Target, a DUF5659 domain-containing protein from the Microgenomates group (possibly a single domain of it): MENANKINISNNGFASISDLKLSAFLRTINPDSFQGVNRSGNKVHFLFSNTPDLSGLIEGYQFGKQFTFSPLAFSNNIEQAKALVFGDYLPGRN

Starting design, a 77-residue minibinder: MRIRAVALFRDPDDDDGRYDLFRLSADEDGDLALTFQRIPASEVDAASEDDALALFLLPDNDDLTDWLRRQLRDLAS

Predicted complex (target, then binder):
């Protein structure tokens, strides 16, 4: 139940994340994995490349592993994720 | 490391009733670190004994960013 609609890893090697806090967490820990957003219906999905440690990061997040990171980086990534969900923000090109 | 602020956010979608625990701390150089851990409800009482605790029962991302922004501003002064 908890990750059936919030996390989807496709055969194309992307993870599709609809949880804003989880997406900001992943961008903070592994910023190079962020690939953009996909709008499906009225939902925004954050796309992450399926790097070797992606599933371990998601599992750790869900099951209580302790993580330490920059509060500024995390705050900025939350704000950017909010802008992608609630604003029609374009990064300047496709 | 000195703990400066603690926040607990309840995830209403989690079947086990777990909380997202955030701890803001400063090292000896004054550099800030944010520690995150999802904890079971049985550990909330120990976490809530901290004087800097904020508790958010129905979390939205504005509460989290407002809490972080306030803490970063206060610590930068």
């Amino acid at each position: 139940m908890e990750n059936a609609n919030k996390i989807n890893i496709s055969n194309n090697g992307f993870a599709s994340i609809s949880d804003l806090k989880l997406s900001a967490f992943l961008r903070t820990i592994n910023p190079d994995s962020f690939q953009g957003v996909n709008r499906s219906g009225n939902k925004v999905h954050f796309l992450f490349s399926n790097t070797p440690d992606l599933s371990g990061l998601i599992e750790g997040y869900q099951f209580g592993k302790q993580f330490t990171f920059s509060p500024l980086a995390f705050s900025n990534n939350i704000e950017q994720a909010k802008a992608l969900v609630f604003g029609d923000y374009l990064p300047g090109r496709n | 490391m000195r703990i400066r602020a603690v926040a607990l956010f309840r995830d209403p979608d989690d079947d086990d009733g777990r909380y997202d625990l955030f701890r803001l701390s400063a090292d000896e150089d004054g550099d800030l670190a944010l520690t995150f851990q999802r904890i079971p409800a049985s550990e909330v009482d120990a976490a809530s004994e901290d004087d800097a605790l904020a508790l958010f029962l129905l979390p939205d991302n504005d509460d989290l960013t407002d809490w972080l922004r306030r803490q970063l501003r206060d610590l930068a002064s």

The site on the target combined a short strand (F67, T68, F69) with helical residues, among them the nonpolar L20, Y61, P71, L72, F74 and I78 and the charged K21, E79 and K82. In the starting design, the binder's third strand paired with the target strand through backbone hydrogen bonds from L34 to target F69 and from F36 to target F67. The binder's second helix lay along the target from P71 to K82. All structures and outcomes described here were predicted by modelling, and none was checked by experiment.

## Variant 1: S48V

S48V left computed binding essentially unchanged. This position in the binder's first helix had no stable contact with the target as either serine or valine. The starting design remained the parent sequence, the one from which the next variant was made and against which it was compared.

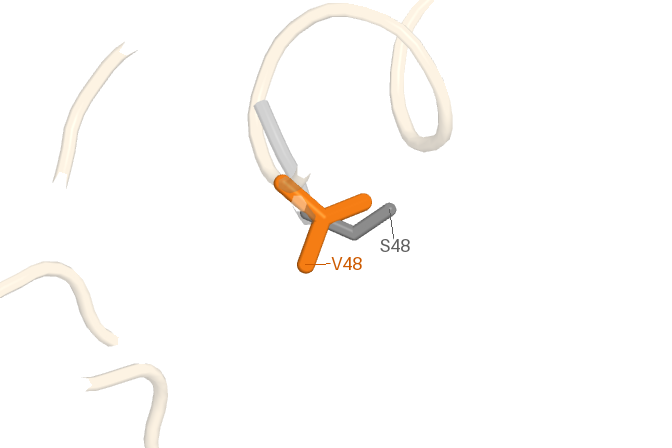
S48V, with no target residue near enough to draw; in the close-ups the old side chain is gray, the new one orange and target residues blue. The close-ups each come from a single predicted structure, whose polar contacts are dashed; the text goes by what most predictions agree on, which may be fewer bonds.

## Variant 2: F22E

F22E was a far poorer predicted binder. In the parent sequence, F22 on the binder's second strand rested against target F74. The variant could not be placed reliably on the target, so its contacts were unknown. Exchanging an aromatic ring for a carboxylate probably removed hydrophobic packing and put a charge where burial would be costly.

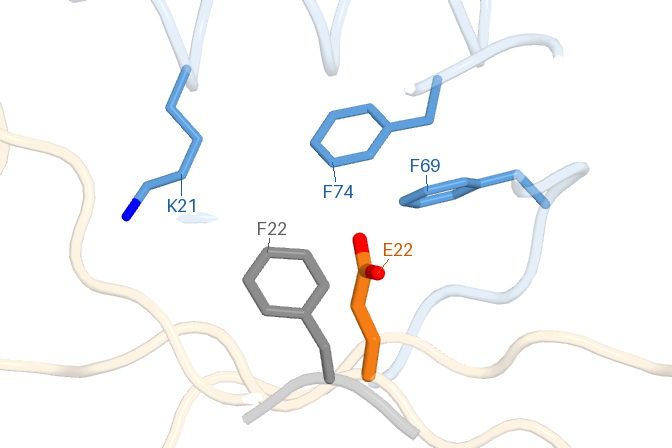
F22E, laid onto the pose of the parent sequence, with target K21, F69 and F74.

## Variant 3: R69Q

R69Q came out level with the parent sequence in the prediction. The arginine, in the binder's second helix, had formed a salt bridge with target E79, and glutamine made a hydrogen bond to the same residue. A neutral polar partner apparently served about as well as a charged one, and the replacement was not kept.

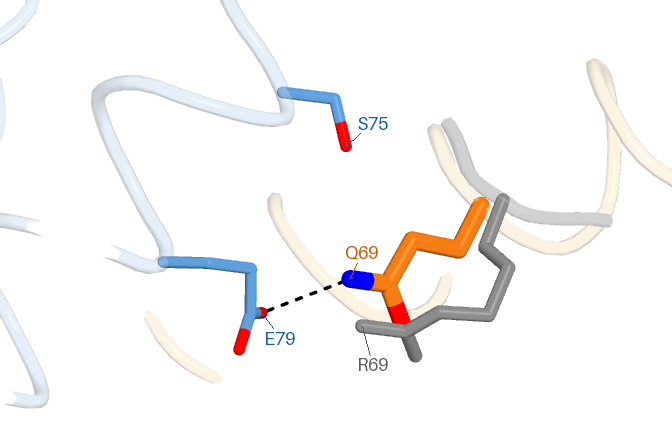
R69Q with target S75 and E79.

## Variant 4: L64V

With L64V, computed binding stayed about the same. Leucine in the binder's second helix had lain against target F74 and I78, which the shorter valine only grazed. Elsewhere, binder R38 gained contact with target Y61, and binder D13 lost its salt bridge to target K6. The looser fit carried no evident net cost, but leucine was retained.

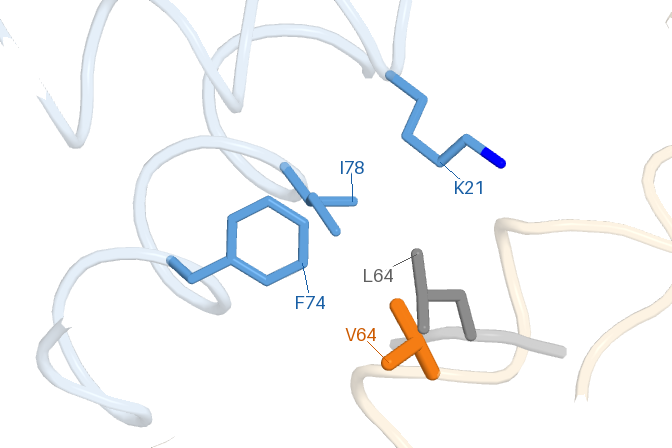
L64V with target K21, F74 and I78.

## Variant 5: L34Y

L34Y came out far behind in the prediction. Binder L34 had both hydrogen-bonded through its backbone to target F69 and fitted its side chain among target F69, P71 and F74. No dependable arrangement of the complex emerged with tyrosine. Its larger ring and polar hydroxyl may have been too much for this nonpolar space, disturbing the strand pairing as well.

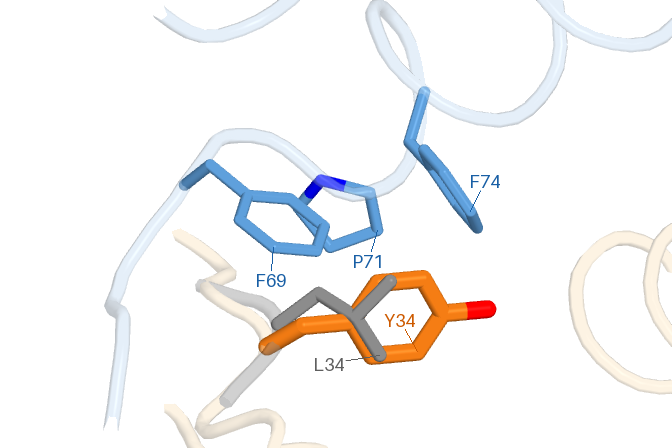
L34Y with target F69, P71 and F74.

## Variant 6: R18L+A33L+F36Y

R18L+A33L+F36Y was neither a better nor a poorer predicted binder. Binder L18 gave up the arginine's hydrogen bond to the backbone of target Q62, while L33 reached target T68 more fully than alanine had. Binder Y36 preserved the strand pairing and the contacts with target Y61 and F69, and added target F25.

Nearby loop contacts also shifted: binder D11 and D14 paired with target K21, D14 approached the like-charged target D19, and D13 lost target K6. Gains and losses may have cancelled, and none of the replacements was carried forward.

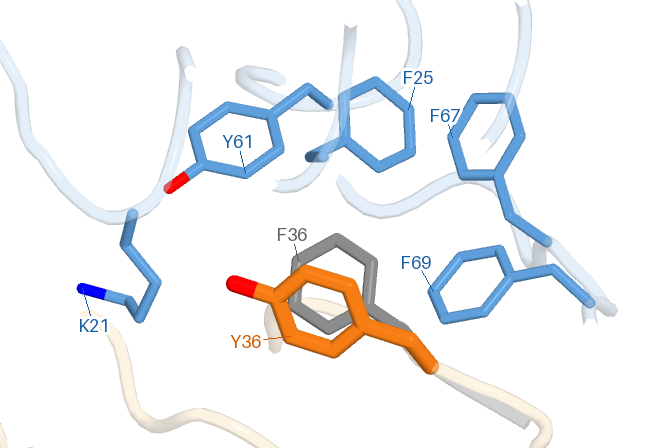
F36Y with target K21, F25, Y61, F67 and F69.

## Variant 7: Q37L

Computed binding went down with Q37L. Glutamine on the binder's third strand had touched target G64 and Q66 and hydrogen-bonded to the G64 backbone. Leucine kept only the Q66 contact. A bulky nonpolar side chain may have suited this polar loop poorly, although the lost hydrogen bond could not be singled out as the cause.

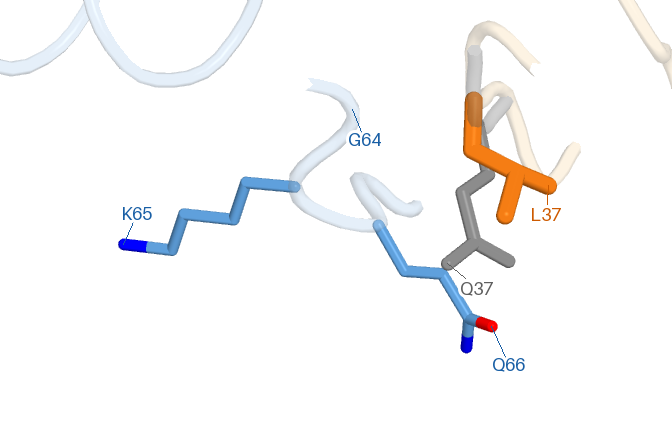
Q37L with target G64, K65 and Q66.

## Variant 8: L64I

L64I made no appreciable difference to computed binding. Isoleucine stayed against target I78 but lost target F74, and the contacts of binder N61 with target L20 and of binder L72 with target L72 also lapsed. As with valine, position 64 tolerated a different aliphatic shape without gaining from it.

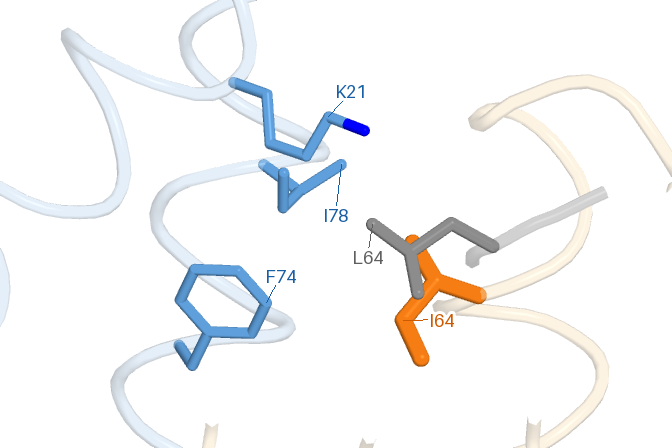
L64I with target K21, F74 and I78.

## Variant 9: N61Q

The prediction placed N61Q alongside the parent sequence. Both amides, in the binder's second helix, lay against target L20. Binder L64 lost contact with target F74 and binder T65 with target I78, but the longer side chain brought no net change and was not adopted.

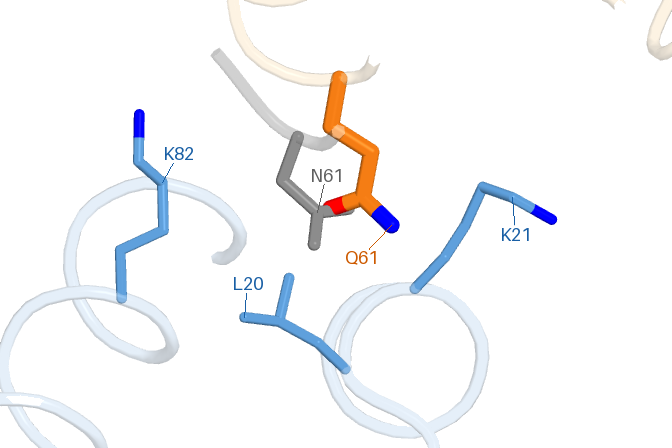
N61Q with target L20, K21 and K82.

## Variant 10: T65L

T65L was a better predicted binder. Threonine in the binder's second helix had reached only target I78, whereas leucine extended across target S75, I78 and E79. The larger nonpolar side chain probably filled the space between the helices more completely, and leucine also favors helix formation more than threonine does. This variant became the parent sequence.

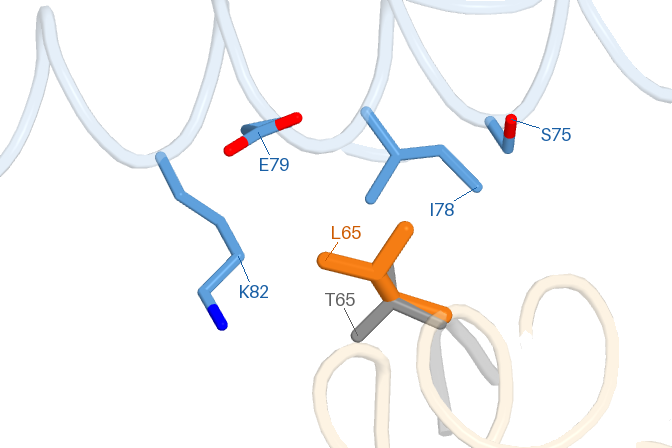
T65L with target S75, I78, E79 and K82.

## Variant 11: D15P+F56D+R69K

D15P+F56D+R69K came out ahead in the prediction. Binder K69 kept the salt bridge with target E79 and also laid its side chain against that residue. In a binder loop, P15 brushed target N3, where aspartate had made no lasting contact, and position 56 on the fourth strand stayed clear of the target. Binder D20 additionally settled against target K21 and Y61, forming a hydrogen bond to the latter.

Proline may have stiffened the loop, but the gain could not be assigned to any one replacement. All three passed into the new parent sequence.

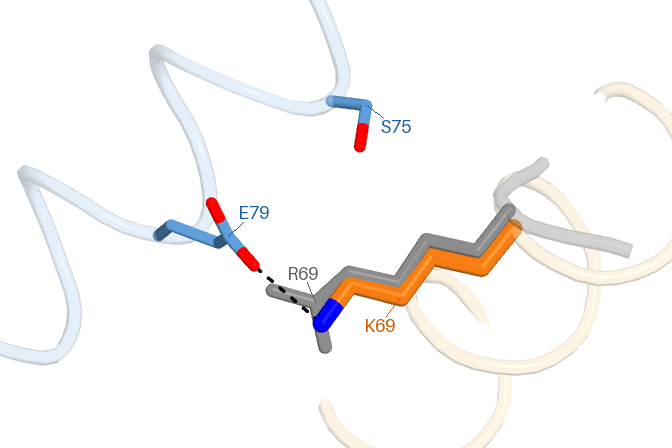
R69K with target S75 and E79.

## Variant 12: L72N

L72N was a poorer predicted binder. Leucine in the binder's second helix had covered target P71 and L72. Asparagine still touched target L72 and formed a hydrogen bond to target S75, but lost P71. The new bond apparently did not compensate for placing a polar amide against a nonpolar patch.

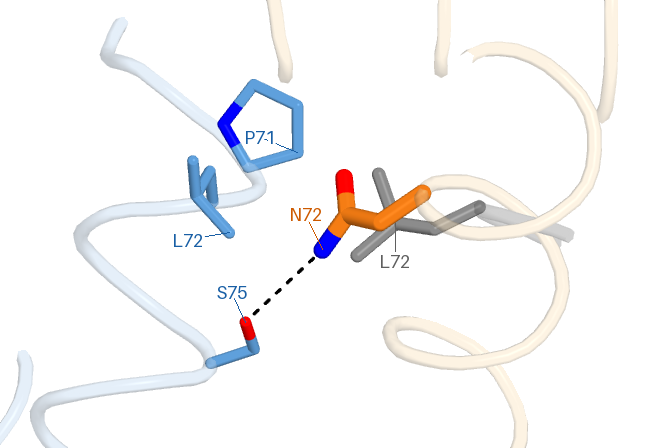
Binder L72N with target P71, L72 and S75.

## Variant 13: D74R

Computed binding went up with D74R. Neither aspartate nor arginine at this position in the binder's second helix made a persistent contact with the target, so contacts did not explain the result. An effect on overall charge or helix stability was possible. The replacement was added to the parent sequence.

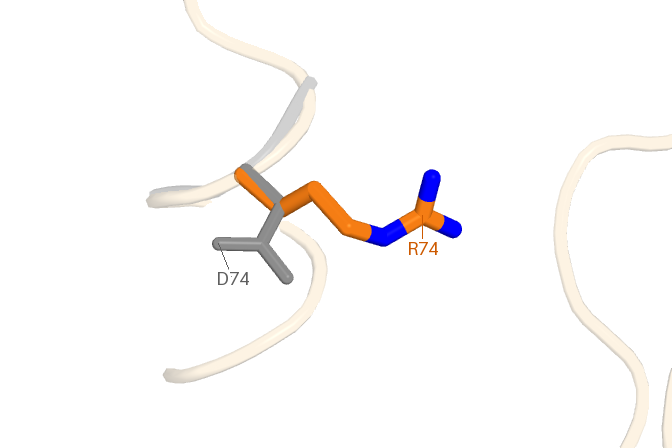
D74R, with no target residue near enough to draw.

## Variant 14: Q37A

Q37A left computed binding about where it was. Like leucine before it, alanine touched target Q66 but lost the contact and hydrogen bond with target G64. That bond therefore appeared dispensable, and leucine's penalty may have come from its bulk, although the two were tried in different parent sequences. Glutamine was retained.

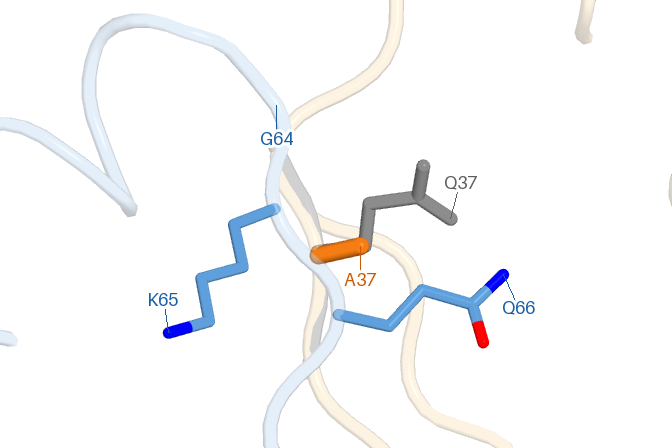
Q37A with target G64, K65 and Q66.

## Variant 15: A33R+S48V+L58P

A33R+S48V+L58P came out behind in the prediction. Binder R33 lay against target T68, which alanine had only skimmed, while positions 48 and 58 remained off the interface. Binder D63 gained a salt bridge with target K82, but binder F9 lost target K21 and binder D20 lost its hydrogen bond to target Y61.

S48V alone had been neutral earlier, which cast suspicion on the other two replacements. Proline lacks a backbone NH and could have disrupted the binder's fourth strand, but its effect was not separated from that of the arginine.

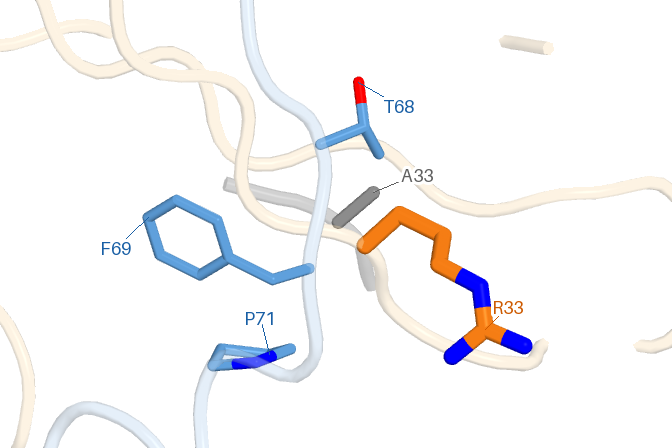
A33R with target T68, F69 and P71.

## Variant 16: L72I

L72I was about as good a predicted binder as the parent sequence, and was not kept. Isoleucine held target P71 but lost target L72. Binder D20 lost its packing with target K21 and Y61 and its hydrogen bond to Y61, while binder F36 and R38 gained contacts with target F67 and Q62, respectively. Taken with L72N, this suggested that nonpolar character mattered more here than exact shape.

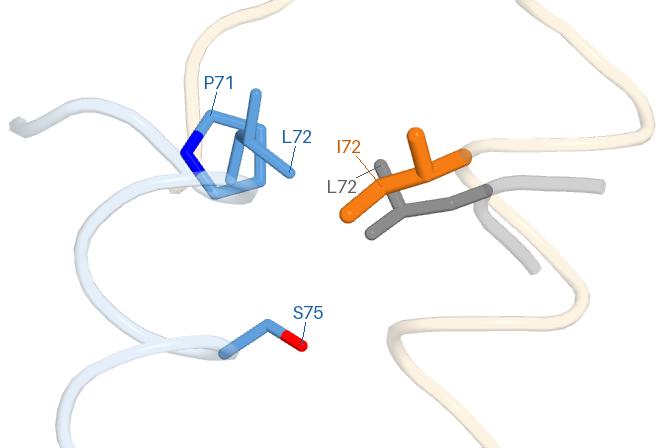
Binder L72I with target P71, L72 and S75.

## Variant 17: L8I+D16E+A33R

With L8I+D16E+A33R, computed binding went down. Binder position 8 stayed away from the target, E16 lost the aspartate's faint contact with target E2, and R33 again met target T68. Binder D11 lost its salt bridge to target K6, and binder D20 disengaged from target Y61. Both variants carrying A33R thus fell behind, though neither isolated it.

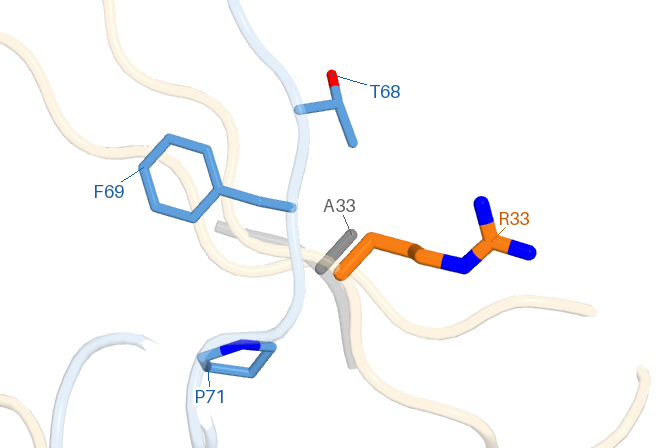
A33R, from the L8I+D16E+A33R variant, with target T68, F69 and P71.

## Variant 18: P59G

P59G had no clear effect on computed binding. This binder loop position formed no regular contact with the target before or after the replacement. The added flexibility of glycine seemed to matter little, and proline stayed.

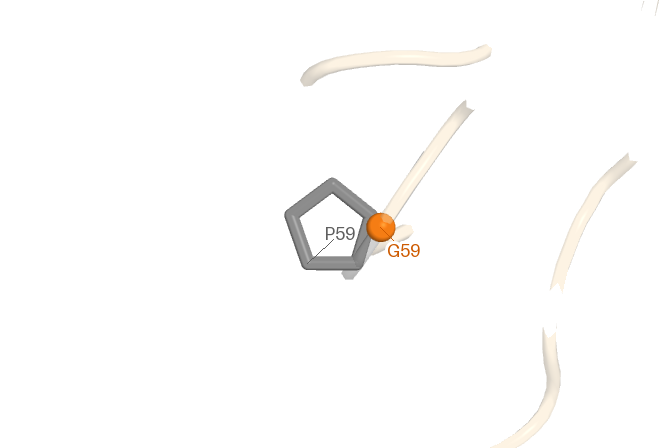
P59G, with no target residue near enough to draw.

## Variant 19: P15A+L32V+L64F

P15A+L32V+L64F was a much poorer predicted binder. Binder A15 lost the proline's contact with target N3, while V32 still touched target P71. Binder F64 kept target F74 and I78 but lost target K21, which leucine reached in this parent sequence. Binder L68 gained target P71, but binder D20 and R38 both lost hydrogen bonds to target Y61. A crowding aromatic ring or a looser loop could have been responsible, but the replacements were not tested separately.

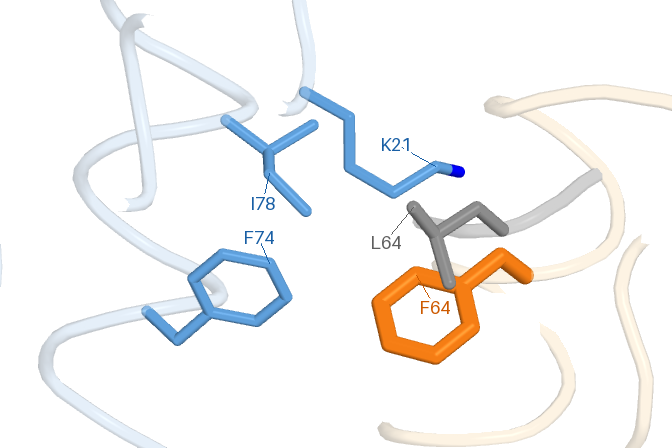
L64F with target K21, F74 and I78.

## Final design

The best design was variant 13, carrying D15P+F56D+T65L+R69K+D74R. It came out far ahead of the starting design in the prediction, and its interface was modelled with confidence.

Final sequence: MRIRAVALFRDPDDPDGRYDLFRLSADEDGDLALTFQRIPASEVDAASEDDALALDLLPDNDDLLDWLKRQLRRLAS

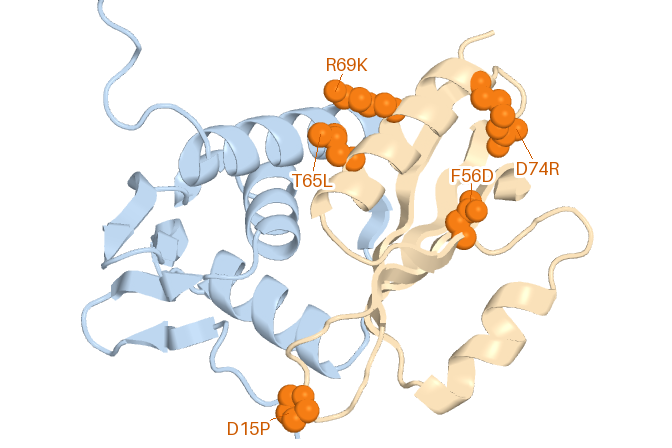
The whole final complex, with the target in pale blue, the binder in pale orange and side chains that differ from the starting design as orange spheres.

## What the predictions favored

The predictions favored a binder that paired its strand, through L34 and F36, with target F69 and F67, and covered the adjoining nonpolar surface. The most sensitive positions tested singly were binder F22, an aromatic residue against target F74, and binder L34, an aliphatic residue among target F69, P71 and F74. Along the binder's second helix, the preferred side chains were aliphatic: leucine at 65 spanning target S75, I78 and E79, leucine or isoleucine at 72 over target P71, and leucine, isoleucine or valine at 64.

Polar contacts were more forgiving. Binder position 69 accepted arginine, glutamine or lysine opposite target E79, and position 37 accepted glutamine or alanine. Arginine was favored over aspartate at binder position 74, for reasons the contacts did not reveal.

The binder residues to avoid were glutamate at 22, tyrosine at 34, leucine at 37 and asparagine at 72. Arginine at 33, proline at 58 and phenylalanine at 64 were also suspect, but appeared only in combination with other replacements.